Side-chain replacements in a minibinder against an HNH motif protein

A binder for this site on the HNH endonuclease signature motif containing protein of Pseudonocardia xinjiangensis faced a mixed surface: nonpolar side chains on helices and strands lay beside histidines, arginines and aspartates, whose polar groups are costly to bury without partners.

Target sequence: MEALDEDGPEPDDRPPALVNELHLVRHRGKAGGALKGRFDDAAMFDAIATVIDAHARPDGLRRAIAARDRGCAGCGRPPSWCEVHHVTARQDGGDTALHNCVMLCRACHRLQHHSEWEVRIRDGLPELIPPAWIDPQRRPRRRPLLHLAA

Starting binder, 70 residues in three helices: GRKEEAERRFRRAVERARRILKEAKRKGSSMSKSEKLRVIQNALLIGISSEAFDLEAAIKEALELWKAAQ

Computed backbone of the complex, before any changes:
């Protein structure tokens, strides 16, 4: 016999907290399987989907860099305006990988090559280091807080 | 080998993400939901770019980081 409290399985009758869950489904009789998830939180879904796309697609590294950098590391121009730039050049042994690649538009790419601007990756994120004539202390800058001034 | 290095890189990325989220909470910093998720997403992206990636384990870590950041 149910008590009043036992029969209220949804006592918080608000919409359930956003559900984010994942589970593996193996195919019966075939090699492989499916990865199935339900992510009611749209922001969480988008974050996870981007990661999965970066792994599953042929252009996955570019997608991962675009997700991290959200455009040009120097000025914020959209990823469609940008190329992948190796911090340590490939010919110098630099990896074609997230820890050595950043996204730069053509203008910022040229600026890095023809000036004392430096690009580095620290703690997994790109930083720009200005020339001393712009900032004598050469303090690193991160794009999310920066806009290029005209 | 390569598998162990990739797992260490991913583990370090997760711990860095955890520190960032914990520090923001401790300081009372108003880190937005999207900023918290970006920190988590970047840690996962590091894991995916490795040869030893375990997607299910990585997503479980992300969900734990998210719960801890609330």
């Amino acid at each position: 016999m149910e008590a009043l409290d036992e029969d209220g399985p949804e006592p918080d009758d608000r919409p359930p907290a956003l559900v984010n869950e994942l589970h593996l489904v193996r195919h019966r009789g075939k090699a492989g399987g499916a990865l199935k998830g339900r992510f009611d939180d749209a922001a969480m879904f988008d974050a996870i989907a981007t990661v999965i796309d970066a792994h599953a697609r042929p252009d996955g590294l570019r997608r991962a860099i675009a997700a991290r950098d959200r455009g040009c590391a120097g000025c914020g121009r959209p990823p469609s305006w940008c190329e992948v730039h190796h911090v340590t050049a490939r010919q110098d042994g630099g990896d074609t990988a997230l820890h050595n690649c950043v996204m730069l538009c053509r203008a910022c790419h040229r600026l890095q090559h023809h000036s004392e601007w430096e690009v580095r990756i620290r703690d997994g994120l790109p930083e720009l280091i200005p020339p001393a004539w712009i900032d004598p202390q050469r303090r690193p800058r991160r794009r999310p807080l920066l806009h290029l001034a005209a | 080998g390569r598998k162990e290095e990739a797992e260490r890189r991913f583990r370090r990325a997760v711990e860095r993400a955890r520190r960032i989220l914990k520090e923001a909470k401790r300081k009372g910093s108003s880190m937005s939901k999207s900023e918290k998720l970006r920190v988590i997403q970047n840690a996962l992206l590091i894991g995916i770019s490795s040869e030893a990636f375990d997607l299910e384990a990585a997503i479980k870590e992300a969900l734990e980081l998210w719960k801890a950041a609330q």

All structures and outcomes were computed, not measured, with each effect taken from a comparison of predicted interfaces. Each mutant was made from and compared with the template, meaning the best design up to that point. Replacements always refer to the binder.

1. Leu44Glu/Ile48Thr changed two helix 2 residues, the first resting on target Val51 and the second on target Ala54 and His55. The mutant ranked far lower than the template. No reliable binding geometry emerged, probably because a carboxylate and a short polar side chain covered this largely nonpolar patch poorly.

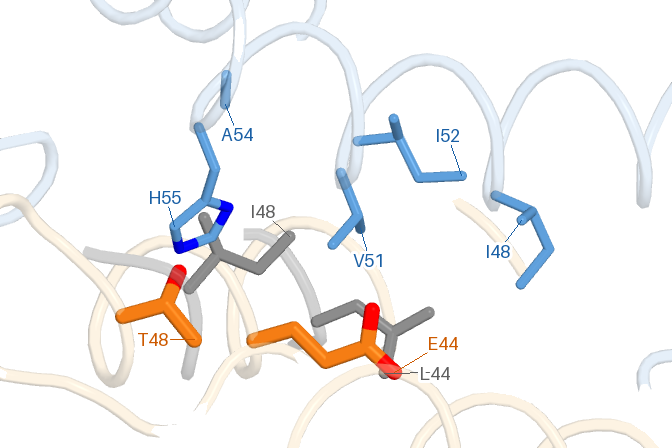
Leu44Glu and Ile48Thr near target Val51, Ala54 and His55, with old side chains gray, new ones orange and target residues blue. Here and below, any dashes link polar atoms that lie close in one sampled model; the discussion ignores those that don't recur across predictions.

2. In Leu45Trp/Leu55Ala, the helix 2 leucine had touched target Val51 and Ala64, and the helix 3 leucine target Leu35 and Ile52. Predicted affinity was lower, and the binder's placement was uncertain. Tryptophan may have crowded one contact while alanine left a gap at the other.

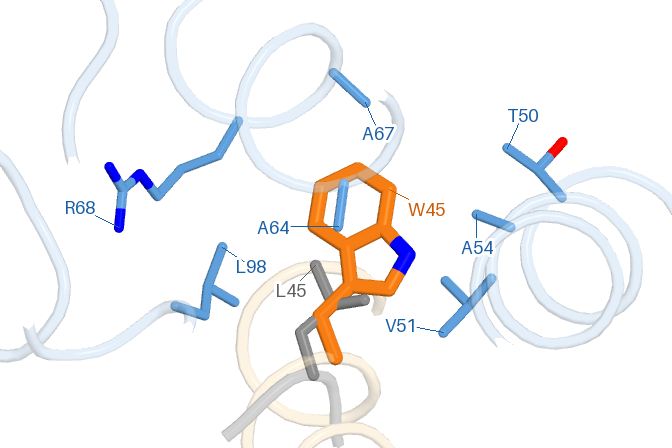
Leu45Trp beside target Val51, Ala64 and Leu98.

3. Leu37Lys/Phe53Gly/Leu55Tyr altered Leu37, which lay on target Ala43 and Met44, the loop residue Phe53, on target His55, and Leu55, on target Leu35 and Ile52. The modelled interface deteriorated and lost definition. Charge on a nonpolar patch, a missing ring or tyrosine's bulk could each have contributed.

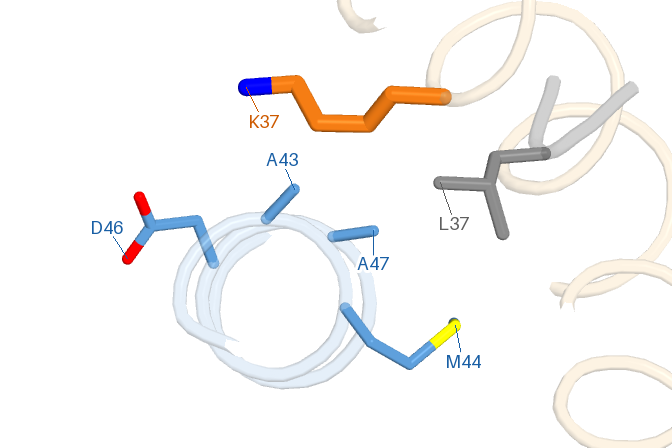
Leu37Lys with target Ala43, Met44 and Asp46.

4. Arg16Met/Gln41Ala replaced a helix 1 arginine, salt-bridged to target Asp123, and a helix 2 glutamine, hydrogen-bonded to the backbone of target Ala47. The pair was expected to hurt greatly. The binder could not be placed reliably, plausibly because neither new side chain could supply those polar bonds.

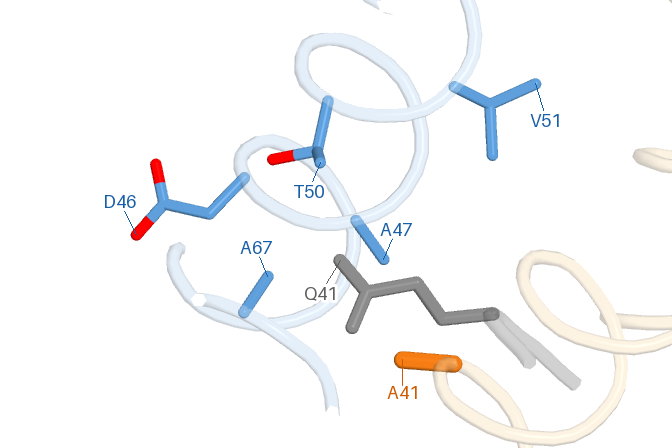
Gln41Ala near target Ala47 and Thr50.

5. Arg8Lys/Gln41Val/Leu44Ile involved an arginine without a lasting target contact and the residues touching target Ala47 and Val51. Predicted affinity was much lower, with no well-defined complex. Valine could not keep the glutamine's hydrogen bond, and two beta-branched side chains, bulky close to the backbone, may have suited helix 2 poorly.

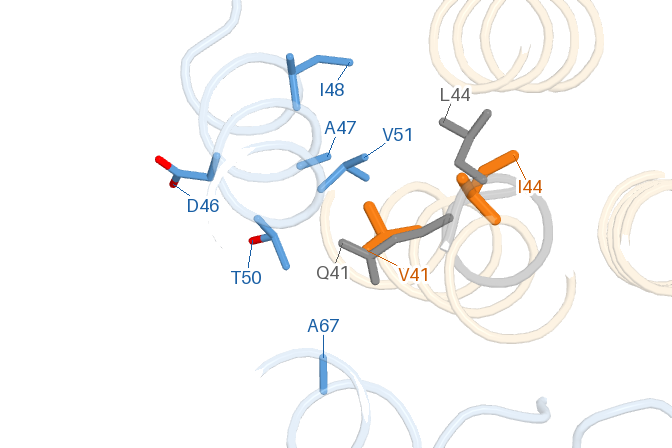
Gln41Val and Leu44Ile opposite target Ala47, Thr50 and Val51.

6. Arg38Lys/Leu44Glu/Ile48Met changed an arginine close to the like charge of target Arg70, together with the two residues covering target Val51, Ala54 and His55. This mutant ranked far lower, and its contacts were unresolved. It shared Glu44 with mutant 1, suggesting, without isolating, a penalty for placing charge against target Val51.

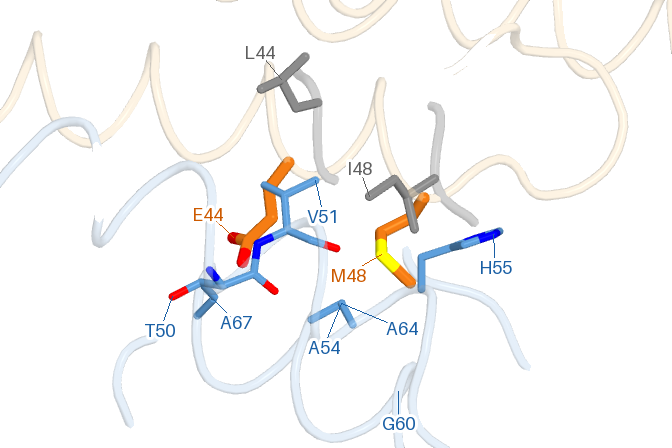
Leu44Glu and Ile48Met, superimposed on the template's pose, near target Val51, Ala54 and His55.

7. Arg16Lys/Arg38His/Leu45Gln exchanged the arginines beside target Asp123 and Arg70 and the leucine on target Val51 and Ala64. The combination was expected to hurt. No dependable arrangement was found; lysine kept its charge, so a polar amide in place of nonpolar packing was one plausible cause.

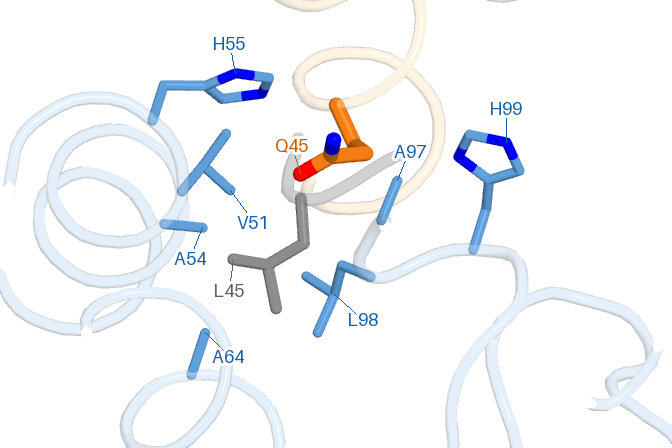
Leu45Gln among target Val51, Ala64 and Leu98.

8. Gln41Ile/Phe53Trp/Ile59Pro affected the contacts with target Ala47 and His55 and a helix 3 isoleucine seated on target Leu22, Ile48 and Ile52. The modelled interface deteriorated sharply, leaving no clear binding mode. Proline lacks a backbone amide hydrogen and may have distorted helix 3, adding to the loss of the glutamine's hydrogen bond.

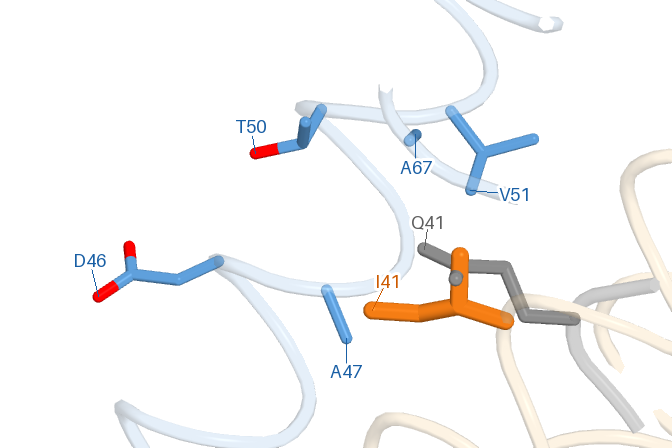
Gln41Ile beside target Ala47, Thr50 and Val51.

9. Asn42Trp/Leu45Trp/Ile46Thr fell within helix 2, where Asn42 had met target Arg68, Leu45 had met target Val51 and Ala64, and Ile46 had grazed target Leu98. The mutant ranked lower and had no settled position. Two large indole rings may have kept the helix from lying close to the target.

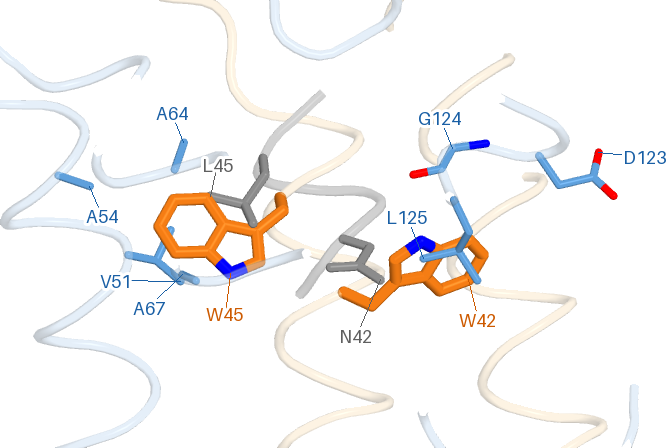
Asn42Trp and Leu45Trp with target Val51, Ala64 and Asp123.

10. Arg38Gln/Ile48Leu replaced the arginine next to target Arg70 and the isoleucine on target Ala54 and His55. Predicted affinity was essentially unchanged, and the template was kept. Gln38 hydrogen-bonded to target Arg70, Leu48 lay against target Val51 and His55, and binder Glu35 reached target Leu148. These contacts did not explain why relieving a charge repulsion brought no net gain.

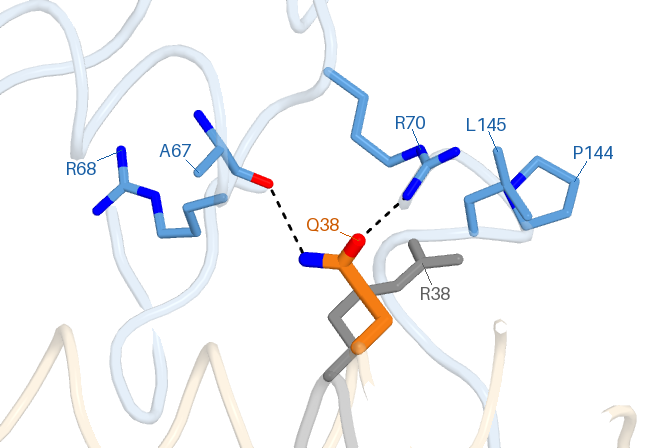
Arg38Gln near target Arg68 and Arg70.

11. Leu45Ile/Glu56Ser changed the leucine on target Val51 and Ala64 and a helix 3 glutamate in marginal contact with target Leu22 and Leu24. It ranked lower, without a trustworthy bound structure. Position 45 may have required leucine's shape as well as its nonpolar character, although an effect of the serine could not be excluded.

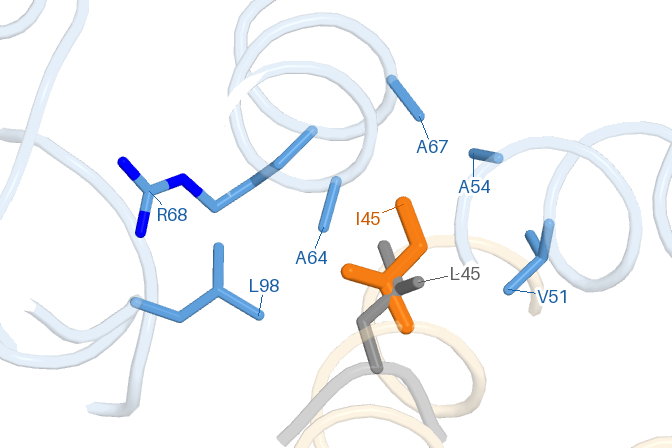
Leu45Ile facing target Val51 and Ala64.

12. Leu37Met/Gln41Tyr/Leu63Trp replaced Leu37, on target Ala43 and Met44, Gln41, on target Ala47, and Leu63 of helix 3, on target Asn20 and Met44. Together these were expected to hurt severely. The complex was poorly defined, perhaps because rigid aromatic rings did not fit where smaller side chains had been.

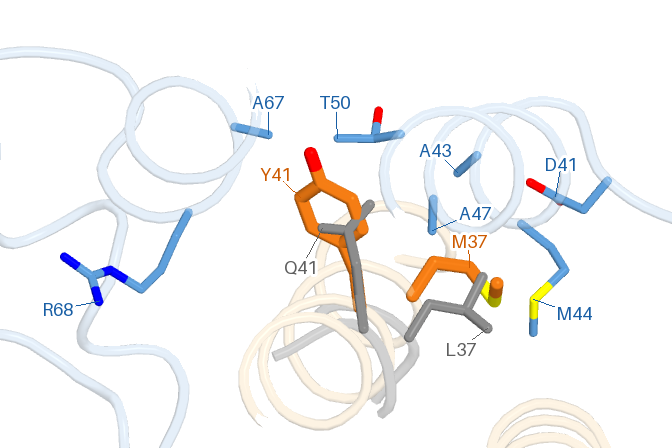
Leu37Met and Gln41Tyr near target Ala43, Met44 and Ala47.

13. Before Ser49Val/Phe53Asp/Trp66Phe, the helix 2 serine had brushed target Leu98, while the two aromatic residues had covered target His55 and Met44, respectively. The modelled interface deteriorated, and new contacts could not be assigned. Reduced aromatic surface at both ends of helix 3 offered a possible explanation.

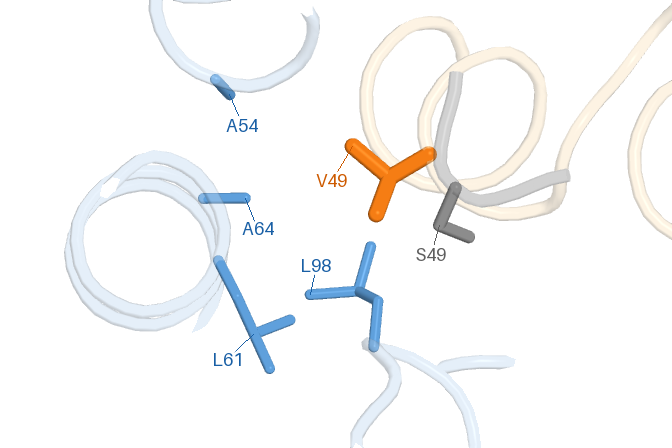
Ser49Val with target Leu61, Ala64 and Leu98.

14. Gln41Pro/Leu44Ala/Ile46Val altered the helix 2 residues that touched target Ala47, Val51 and, faintly, Leu98. Predicted affinity was far lower, with no convincing placement. Proline probably disturbed the helix and removed a hydrogen bond, while alanine offered little surface for packing.

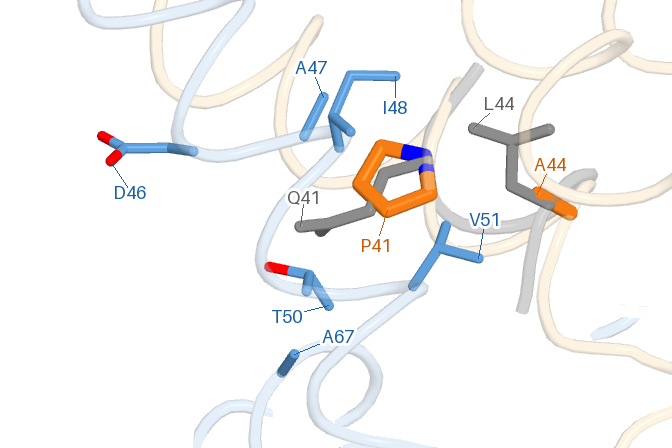
Gln41Pro and Leu44Ala opposite target Ala47 and Val51.

15. Lys33Leu/Ile48Lys/Leu63Phe changed a helix 2 lysine salt-bridged to target Asp41, the isoleucine on target Ala54 and His55, and the leucine on target Asn20 and Met44. The mutant ranked much lower, and its orientation was uncertain. Loss of the ion pair, burial of a new charge and crowding by the ring were all possible causes.

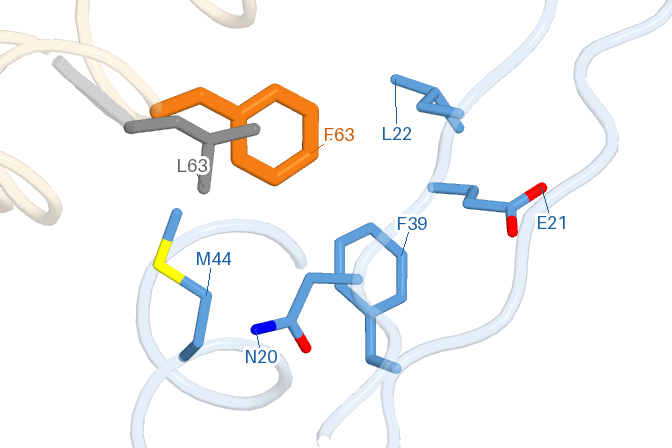
Leu63Phe beside target Asn20, Phe39 and Met44.

16. Ile46Thr/Leu63Ile replaced the isoleucine at the edge of target Leu98 and the leucine on target Asn20 and Met44. The modelled interface improved greatly, and this mutant became the template. Ile63 packed against target Asn20, Glu21 and Phe39, Thr46 still only grazed target Leu98, and binder Arg9 gained a hydrogen bond to target His99. Isoleucine's branching may have fitted the target's strands better, but neither replacement was tested alone.

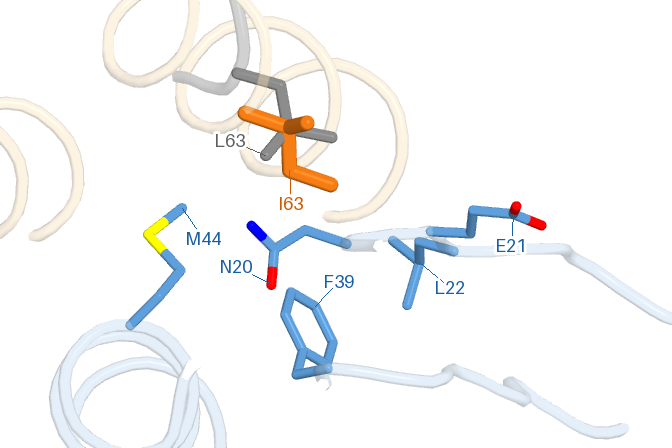
Leu63Ile beside target Asn20, Glu21 and Phe39.

17. Asn42Gln/Leu55Lys changed residues that, in the new template, rested on target Arg68 and His55, respectively. Predicted affinity was much lower, and no reliable complex was obtained. Lysine may have brought an unpaired charge into largely nonpolar surroundings, though the longer amide could also have interfered.

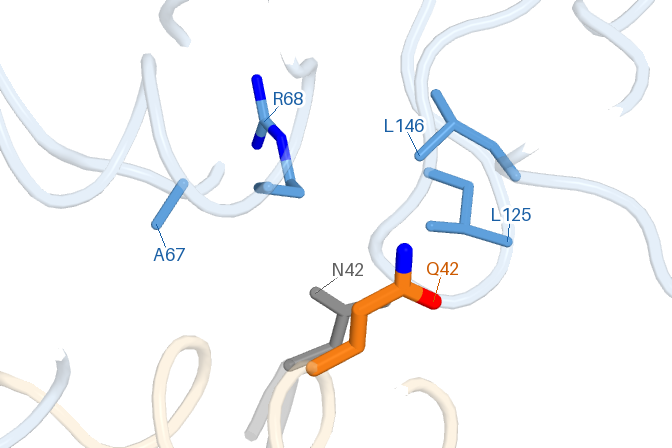
Asn42Gln near target Ala67 and Arg68.

18. Ile48Gln/Leu55Ser replaced an isoleucine that now touched target Ala54, His55 and Ala64, and the leucine on target His55. The pair was expected to hurt badly. The binder's position was again unresolved, consistent with two polar side chains failing to replace nonpolar packing around the target helix.

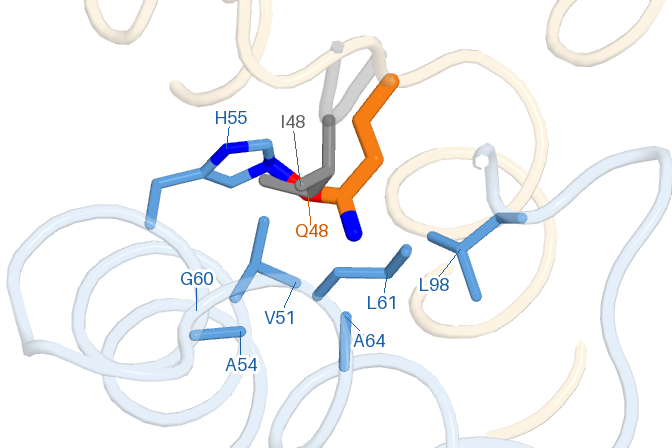
Ile48Gln among target Ala54, His55 and Ala64.

19. In Arg9Ser/Gln41Arg/Ser49Phe, Arg9 of helix 1 had hydrogen-bonded to target His99, Gln41 had bonded to the backbone of target Ala47 and touched target Thr50, and Ser49 had lacked a persistent contact. The mutant ranked higher and became the template. Phe49 settled among target Leu61, Ala64, Ala97 and Leu98. Arg41 lay along target Ala47 and Thr50 and hydrogen-bonded to the backbone of target Ala67, while Ser9 still touched target His99 without a hydrogen bond. Elsewhere, binder Leu55 shifted from target His55 to Ile52, and binder Ile59 and Ile63 gained target Phe39 and Met44, respectively; binder Arg38 and Ile48 lost their packing against target Arg70 and Ala64. Filling a nonpolar pocket while retaining a backbone hydrogen bond probably outweighed the losses, although the individual contributions were not separated.

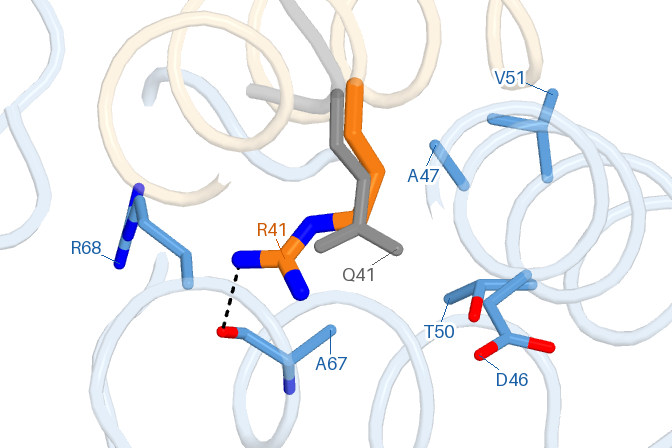
Gln41Arg with target Ala47, Thr50 and Ala67.

The best design overall was mutant 19, which carried Arg9Ser/Gln41Arg/Ile46Thr/Ser49Phe/Leu63Ile. It ranked far higher than the starting binder, and its interface was predicted with confidence.

Final sequence: GRKEEAERSFRRAVERARRILKEAKRKGSSMSKSEKLRVIRNALLTGIFSEAFDLEAAIKEAIELWKAAQ

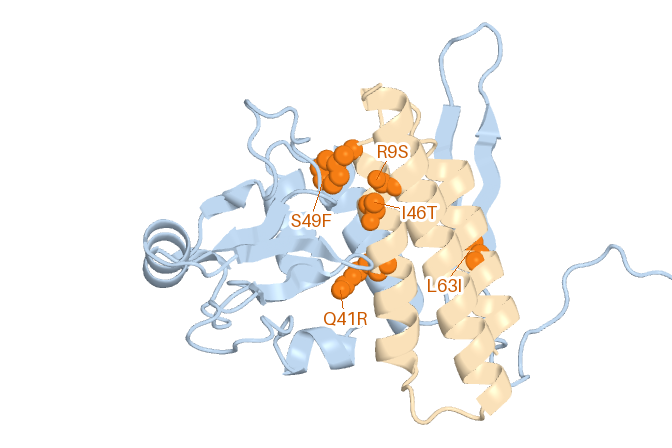
The final complex, with the target pale blue, the binder pale orange and side chains that differ from the start as orange spheres.

The predictions favored a nonpolar face spanning binder helices 2 and 3. On helix 2, this meant medium-sized aliphatic residues at 44, 45 and 48 against target Val51, Ala54, His55 and Ala64, with phenylalanine at 49 reaching target Leu61 and Leu98. On helix 3, it meant leucine at 55 and isoleucines at 59 and 63, covering target Ile52, Leu22 and Phe39. Binder Leu37 and Trp66 flanked target Met44, and binder Phe53 covered target His55.

Among polar contacts, the favored designs had a flexible donor at binder position 41, glutamine or arginine, that could reach the target backbone. They also kept binder Lys33 and Arg16 near target Asp41 and Asp123, while position 38 tolerated glutamine. The predictions disfavored mutants with charged or polar residues at 44, 45, 48 or 55, aromatic rings at 45 or 63, or proline within a helix. Because every mutant combined several replacements, these preferences for single positions remained inferences.